# A nanobody against the helices of SdhE

The binder covers a largely helical surface of SdhE, an FAD assembly factor from Pseudomonadota, where exposed leucine and phenylalanine side chains lie among charged and polar ones. All structures and outcomes here are computed, and none comes from an experiment.

Target sequence: MTHDDRVKKLRFRAWRRGFRELDLLMGAFADQHLARLDDQGLDAFEALLGENDQDVYAWIIGQSEPPAPFRTEVFDLIRSFRFFARNALGEQGG

Starting nanobody, 113 residues: QVQLVESGGGLVQPGRSLRLSCAASGYTLSDDWTAWYRQAPGKQRELVASINDDGNTAYADSVKGRFTISRDNGKNTVYLQMNSLKPEDTAVYYCNVPLPGYWGQGTQVTVSS

A model of the two together, with the target as the first chain:
């Protein structure tokens, strides 16, 4: 599988987790930035897609701490992206 | 060749301020995200603040309201203004361009009485 093909598949999955707020956040992040990640970064993003939606969302908004395997640079980028995308209102979103 | 050079660290008393600088060569910082990370002894490196290409900013909860990230595009330099410093802020502070993953060498900040 090429890097481009992997990115397309992960973008599709990111928009279709079934949790509205998380789909919007991770889907938009994937559309804008996923292609710039190396394979290790794609692995980290894919790992988050495989986790429980409520857990991932709670980590992103700071309600709980992610376990050590998920404390990655990609996770930090997603948290920053949440604020960049919602900066005018300073809120998480729906 | 990309080089990120941090400066402005030092020893200060609690409640005081410092301003860190990250000067870049071989890369235009305004084209991308820039972040400040810090690592205290025995702890995992943590994101402190980030600024994107549009100038939007994000902060860790522990520094929100006390630290400000900014960029001077004319000087190709990103800053971290650190006010109301606490002993818990003691760490090596690193400048980072997360995509594609450039790091500086770090600058030490020590906050103690």
């Amino acid at each position: 599988m090429t890097h481009d093909d992997r990115v397309k598949k992960l973008r599709f999955r990111a928009w279709r987790r079934g949790f509205r707020e998380l789909d919007l956040l991770m889907g938009a992040f994937a559309d804008q930035h996923l292609a710039r990640l190396d394979d290790q970064g794609l692995d980290a993003f894919e790992a988050l897609l495989g986790e429980n939606d409520q857990d991932v969302y709670a980590w992103i908004i700071g309600q709980s701490e992610p376990p050590a395997p998920f404390r990655t640079e990609v996770f930090d980028l997603i948290r920053s992206f949440r604020f960049f995308a919602r900066n005018a209102l300073g809120e998480q979103g729906g | 060749q990309v080089q990120l050079v941090e400066s402005g660290g030092g020893l200060v008393q609690p409640g005081r301020s410092l301003r860190l600088s990250c000067a870049a060569s071989g890369y235009t910082l305004s084209d991308d995200w820039t972040a400040w990370y810090r690592q205290a002894p025995g702890k995992q490196r943590e994101l402190v603040a980030s600024i994107n290409d549009d100038g939007n900013t994000a902060y860790a909860d522990s520094v929100k309201g006390r630290f400000t990230i900014s960029r001077d595009n004319g000087k190709n330099t990103v800053y971290l203004q650190m006010n109301s410093l606490k002993p818990e802020d003691t760490a090596v502070y690193y400048c980072n361009v997360p995509l594609p993953g450039y790091w500086g060498q770090g600058t030490q900040v020590t906050v103690s009485s």

Numbering runs sequentially along each chain, without an antibody scheme. Each round mutates the nanobody's running best, initially the starting design.

## CDR1, CDR2 and the target's Arg36 and Phe84

Q: In CDR2, Asn52 rests against target Phe84, and Ala58 against target Ser80 and Phe83. What does N52L/A58V do?

A: Predicted binding is sharply reduced, and no reliable pose emerges. Either branched side chain may fit poorly, but their effects cannot be separated.

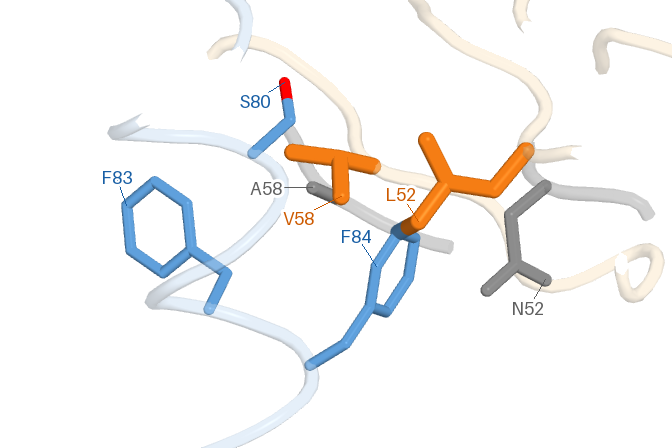
N52L/A58V near Ser80, Phe83 and Phe84, with old side chains gray, new ones orange and target residues blue. These views use one predicted model apiece and draw its polar contacts as dashes; a bond that most other predictions lack is treated as absent in the text.

Q: Asp32 in CDR1 forms a salt bridge with target Arg36, while Asn52 meets target Phe84. How does D32N/N52T fare?

A: Predicted binding is greatly reduced, leaving the placement uncertain. Asparagine keeps aspartate's shape without its charge, which may matter, though Thr52 could also be responsible.

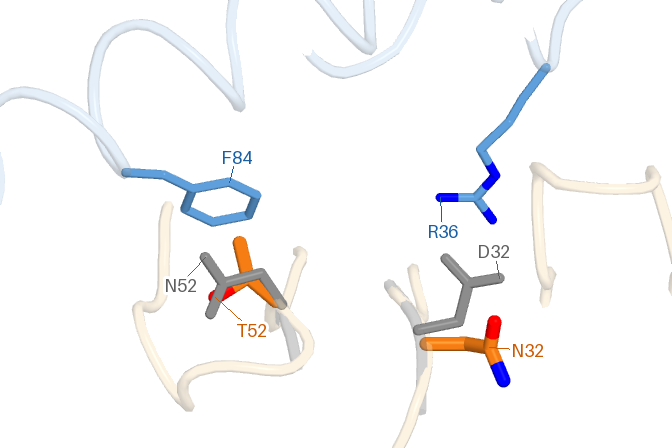
D32N/N52T overlaid on the earlier pose, with target Arg36 and Phe84.

Q: D32I/T57S replaces that same aspartate and a CDR2 threonine that grazes target Phe83, Phe84 and Asn87. What follows?

A: A large reduction in predicted binding, with no dependable pose. Isoleucine cannot pair with arginine's charge, a plausible but unisolated cause.

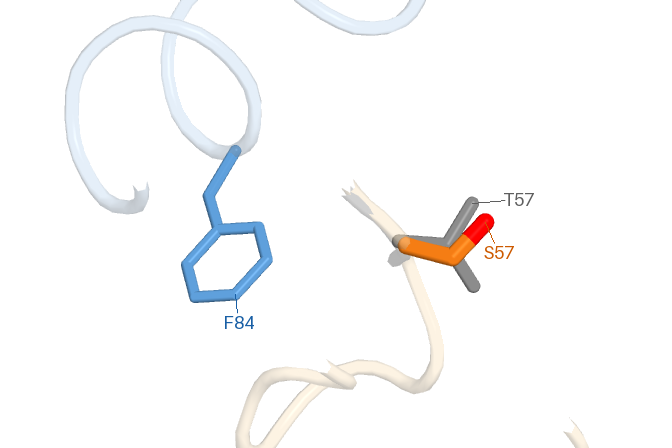
T57S overlaid on the earlier pose, with target Phe84.

Q: What if N52Y alone puts a ring where asparagine meets target Phe84?

A: Predicted binding is much reduced and the pose unresolved. Aromatic rings often stack well, but this spot may lack the room.

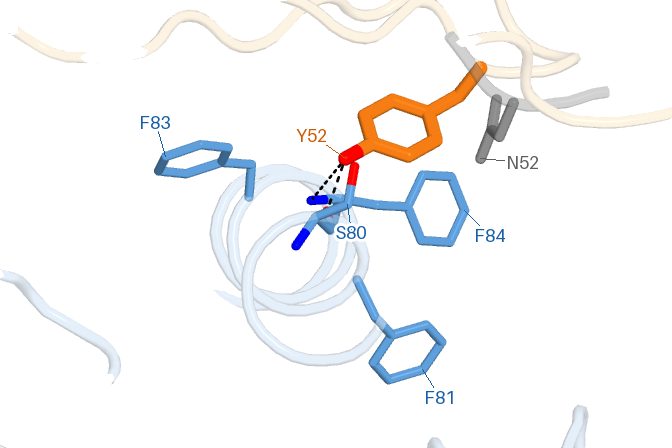
N52Y beside target Ser80, Phe81, Phe83 and Phe84.

Q: And N52D, which keeps the size of that asparagine beside target Phe84?

A: Again predicted binding is heavily reduced, without a trustworthy pose. Bulk cannot explain this. Taken together, the substitutions suggest that the loop needs asparagine's particular shape and neutral amide.

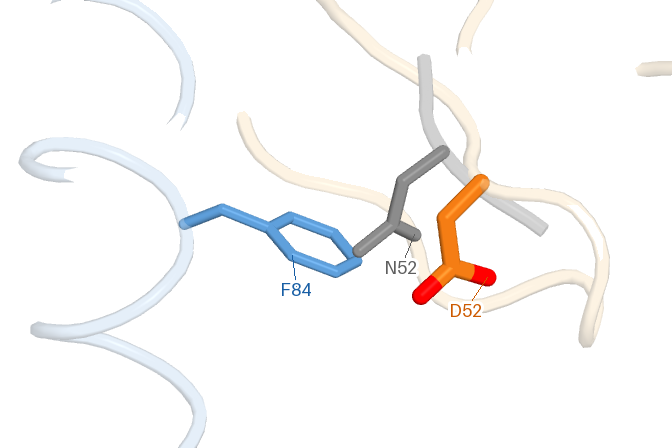
N52D beside target Phe84.

Q: Ala58 lies against target Ser80 and Phe83. What comes of A58D?

A: Predicted binding is reduced steeply, and no clear arrangement appears. Burying a carboxylate beside a phenyl ring probably costs too much lost hydration.

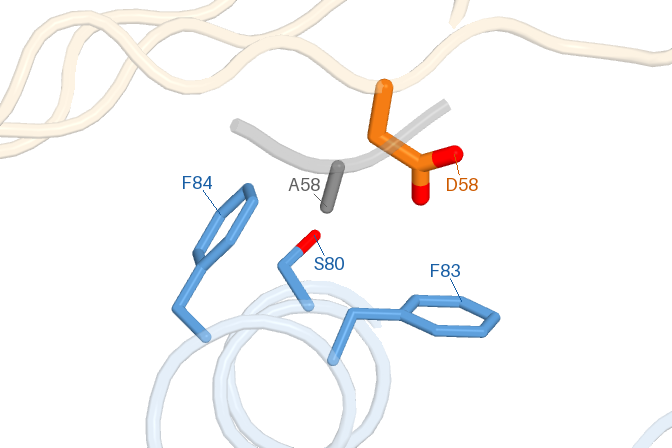
A58D near target Ser80, Phe83 and Phe84.

Q: D32S/S50K changes the partner of target Arg36 and a CDR2 serine that hydrogen-bonds to target Ser80. What happens?

A: The complex cannot be placed reliably, and predicted binding is strongly reduced. Serine cannot make the salt bridge, and lysine may crowd a long, charged chain into the interface.

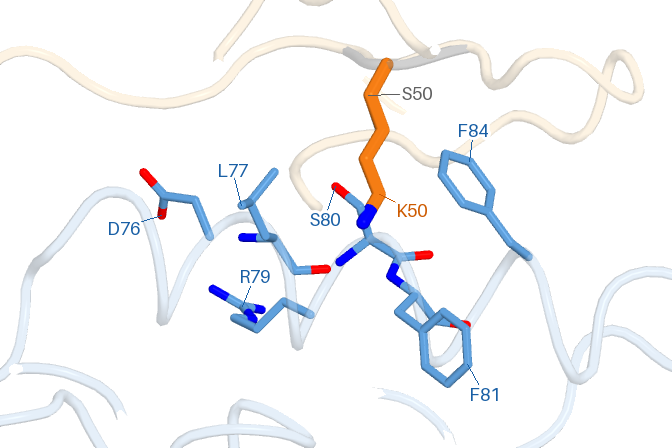
S50K overlaid on the earlier pose, with target residues including Leu77, Ser80 and Phe84.

Q: Ile51 in CDR2 only brushes target Phe84. What is the effect of I51L?

A: Predicted binding is greatly reduced, with no settled pose. So faint a contact does not explain this; isoleucine may instead support the nanobody's own structure.

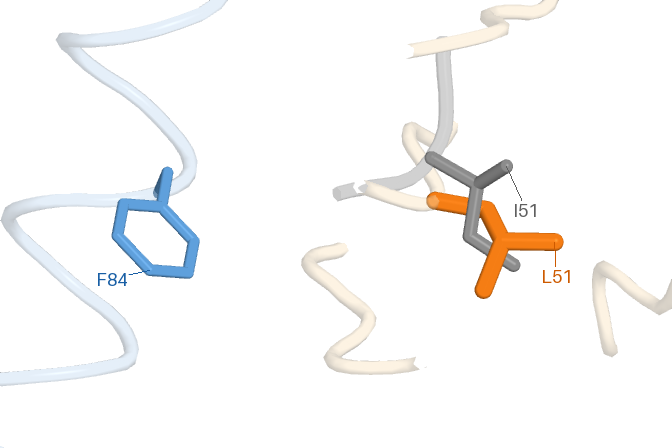
I51L near target Phe84.

## CDR3 and the polar edge

Q: Leu99 in CDR3 nestles against target His33, Arg36 and Leu77, and its backbone hydrogen-bonds to that arginine. Thr57 has only glancing contacts. What about T57S/L99G?

A: Predicted binding is far reduced and the pose doubtful. Glycine removes a hydrophobic side chain and loosens the backbone, either of which could hurt, although Ser57 may contribute.

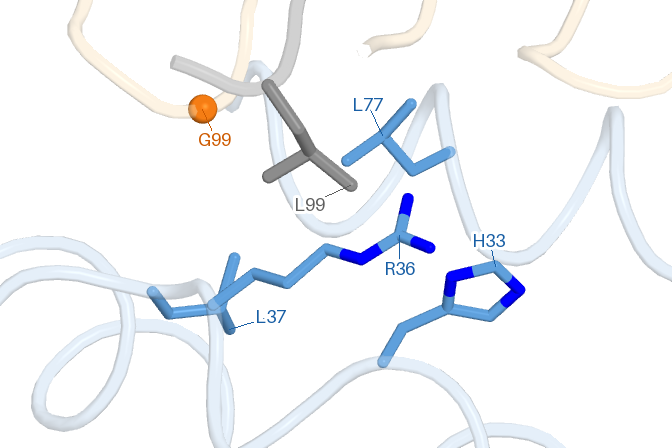
L99G with target His33, Arg36, Leu37 and Leu77.

Q: How does D32N/T57S do, altering the salt bridge to target Arg36 and the lightly touching threonine?

A: It brings another large reduction in predicted binding and no credible pose. Charge loss is a candidate, but neither mutation is tested alone.

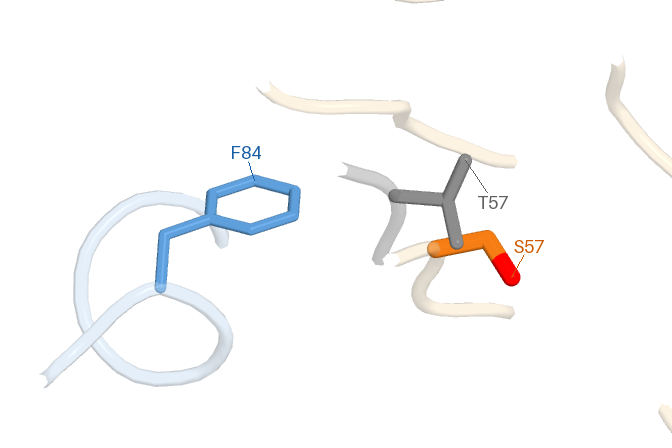
T57S near target Phe84.

## Around the target's Ser80, Phe83 and Phe84

Q: Asn56 in CDR2 leans on target Phe84, and Ala58 on target Ser80 and Phe83. What does N56M/A58F bring?

A: Predicted binding is improved, and this becomes the running best. Met56 keeps the Phe84 contact, while Phe58 reaches target Arg79 as well as Ser80 and Phe83. More nonpolar surface probably suits this patch, though the pair shares the credit.

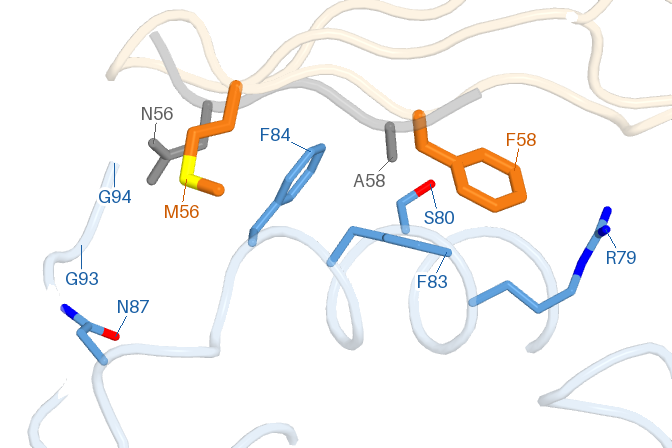
N56M/A58F with target residues including Arg79, Ser80, Phe83 and Phe84.

Q: On this new background, S50R/D54S replaces the serine bonded to target Ser80 and a CDR2 aspartate with no lasting target contact. The result?

A: Predicted binding is severely reduced, with no convincing pose. Like lysine, arginine may be too large and charged for position 50, but Ser54 is not ruled out.

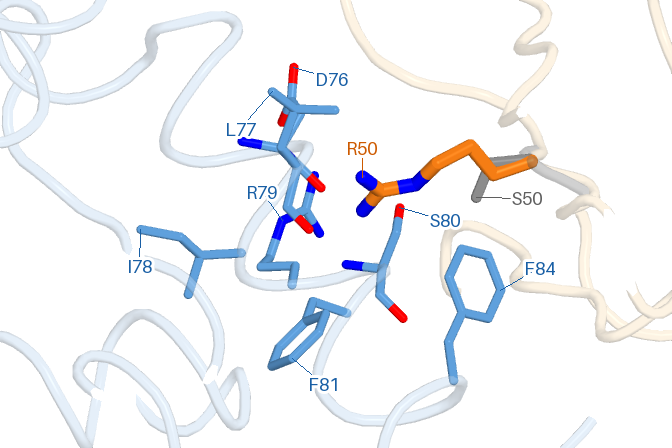
S50R overlaid on the earlier pose, with target residues including Asp76, Ser80 and Phe84.

Q: Trp33 in CDR1 spans target His33, Leu77, Phe81 and Phe84, and Asn52 adjoins the last of these. What does W33S/N52F do?

A: Predicted binding is drastically reduced, and the placement becomes unclear. Serine cannot cover the surface that tryptophan does, and position 52 has already responded poorly to a ring, so both may contribute.

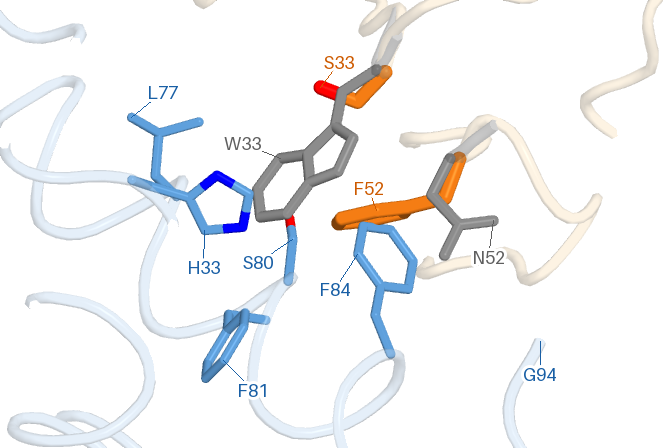
W33S/N52F overlaid on the earlier pose, with target residues including His33, Leu77, Phe81 and Phe84.

Q: What happens when D32S/D54S changes the partner of target Arg36 along with the aspartate lacking steady contacts?

A: Predicted binding is reduced. Ser32 hydrogen-bonds to Arg36, while Ser54 still has no steady partner. Phe58 loses target Arg79, and Trp33, Tyr37 and Met56 pick up target Ser80, Glu73 and Ala88, respectively. A neutral hydrogen bond probably replaces the salt bridge only partly.

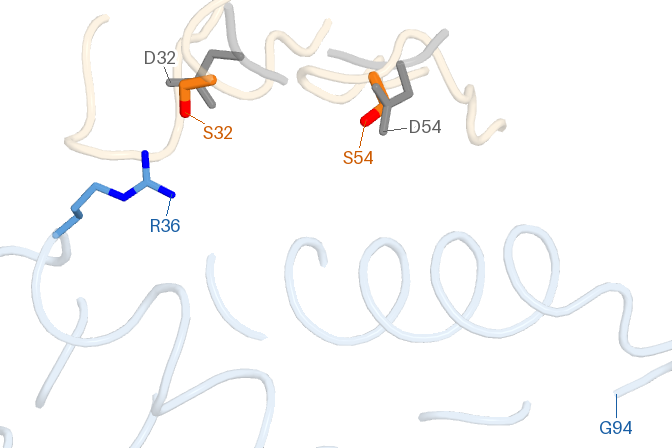
D32S/D54S with target Arg36 and Gly94.

Q: Ser50 bonds to target Ser80, and Phe58 covers target Arg79, Ser80 and Phe83. What if S50F/F58S swaps them?

A: No reliable pose survives, and predicted binding is greatly reduced. The ring may crowd position 50 while leaving the surface at 58 uncovered.

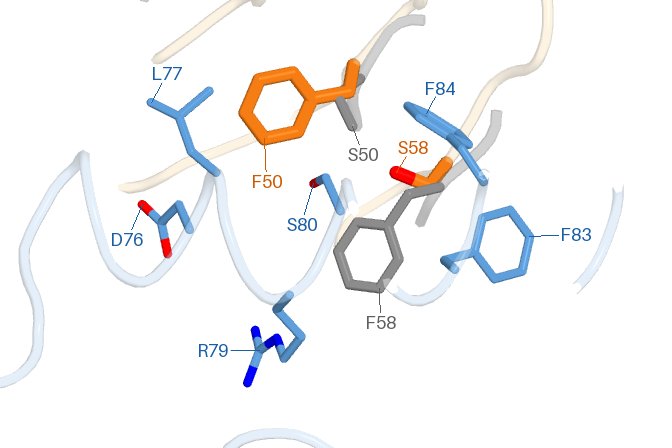
S50F/F58S with target residues including Arg79, Ser80, Phe83 and Phe84.

Q: How does F58T alone fare in place of the ring covering those three target residues?

A: Predicted binding is reduced. Thr58 touches target Phe83 and Phe84 but misses Arg79 and Ser80. Ser50 loses its hydrogen bond, and Trp33 exchanges target His33 for Ser80. A short, branched side chain apparently lacks the reach this site favors.

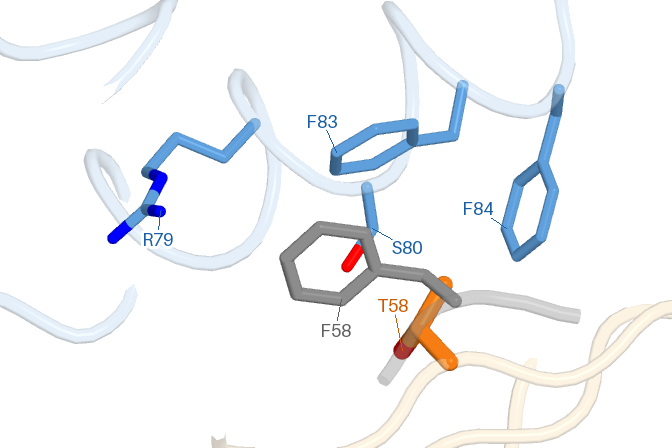
F58T with target Arg79, Ser80, Phe83 and Phe84.

## Beside the target's Arg36 and Ser80

Q: Pro100 in CDR3 just skims target Arg36. What does P100A change?

A: Predicted binding is improved, so Ala100 joins the running best. Its own contact stays marginal, but Tyr27 in CDR1 gains a hydrogen bond to Arg36. Removing proline's constraint may let the neighboring loops settle differently.

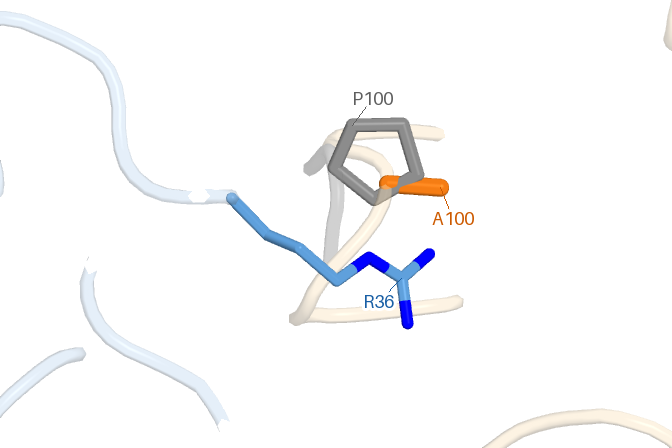
P100A near target Arg36.

Q: S50V/F58M replaces the serine bonded to target Ser80 and the ring over target Arg79, Ser80 and Phe83. How does it compare?

A: Predicted binding is improved, and both mutations are kept. Val50 gives up the hydrogen bond and meets target Phe84. Met58 retains the ring's three partners and adds Phe84, while Trp33 gains target Ser80 and Tyr37 gains target Glu73. Compact valine and flexible methionine plausibly fit well together, though neither is tested separately.

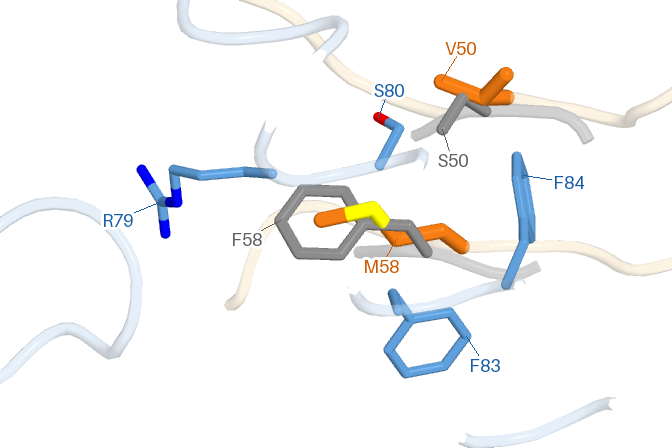
S50V/F58M with target Arg79, Ser80, Phe83 and Phe84.

## The whole interface

The overall best carries S50V/N56M/A58M/P100A. Its modelled interface is confident, and its predicted binding is greatly improved over the start.

Final sequence: QVQLVESGGGLVQPGRSLRLSCAASGYTLSDDWTAWYRQAPGKQRELVAVINDDGMTMYADSVKGRFTISRDNGKNTVYLQMNSLKPEDTAVYYCNVPLAGYWGQGTQVTVSS

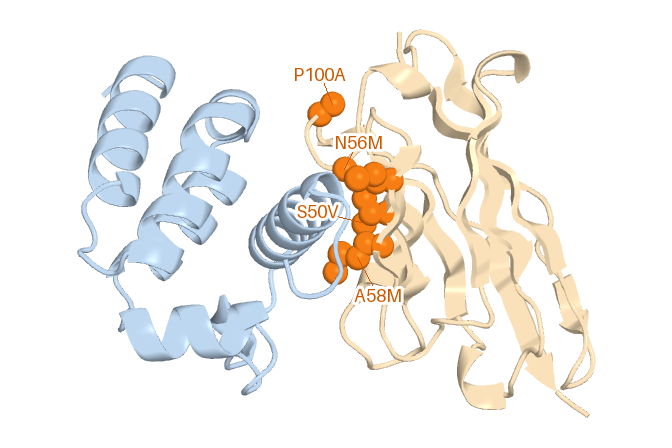
The final complex, with the target pale blue, the binder pale orange and side chains that differ from the start as orange spheres.

The predictions favor nonpolar cover for the target's Leu77, Phe81, Phe83 and Phe84. On the binder, that means tryptophan at 33, compact valine at 50, methionine at 56 and a long hydrophobic side chain at 58. Pro98 and Leu99 add cover over target Leu77.

At the polar edge, they favor Asp32 for a salt bridge with target Arg36, joined by the Tyr27 hydrogen bond that appears with Ala100. The framework contributes too, though it is never mutated: Tyr37 and Leu47 meet target Asp76, Gln44 bonds to the backbone of target Arg71, and Arg45 and Trp103 engage target Glu73.

The predictions argue for keeping Asn52 and Ile51, and against a short polar or acidic residue at 58. On the weaker evidence of paired mutations, they also disfavor bulky or positive residues at 50, losing the charge at 32, serine at 57, and shrinking Trp33 or Leu99.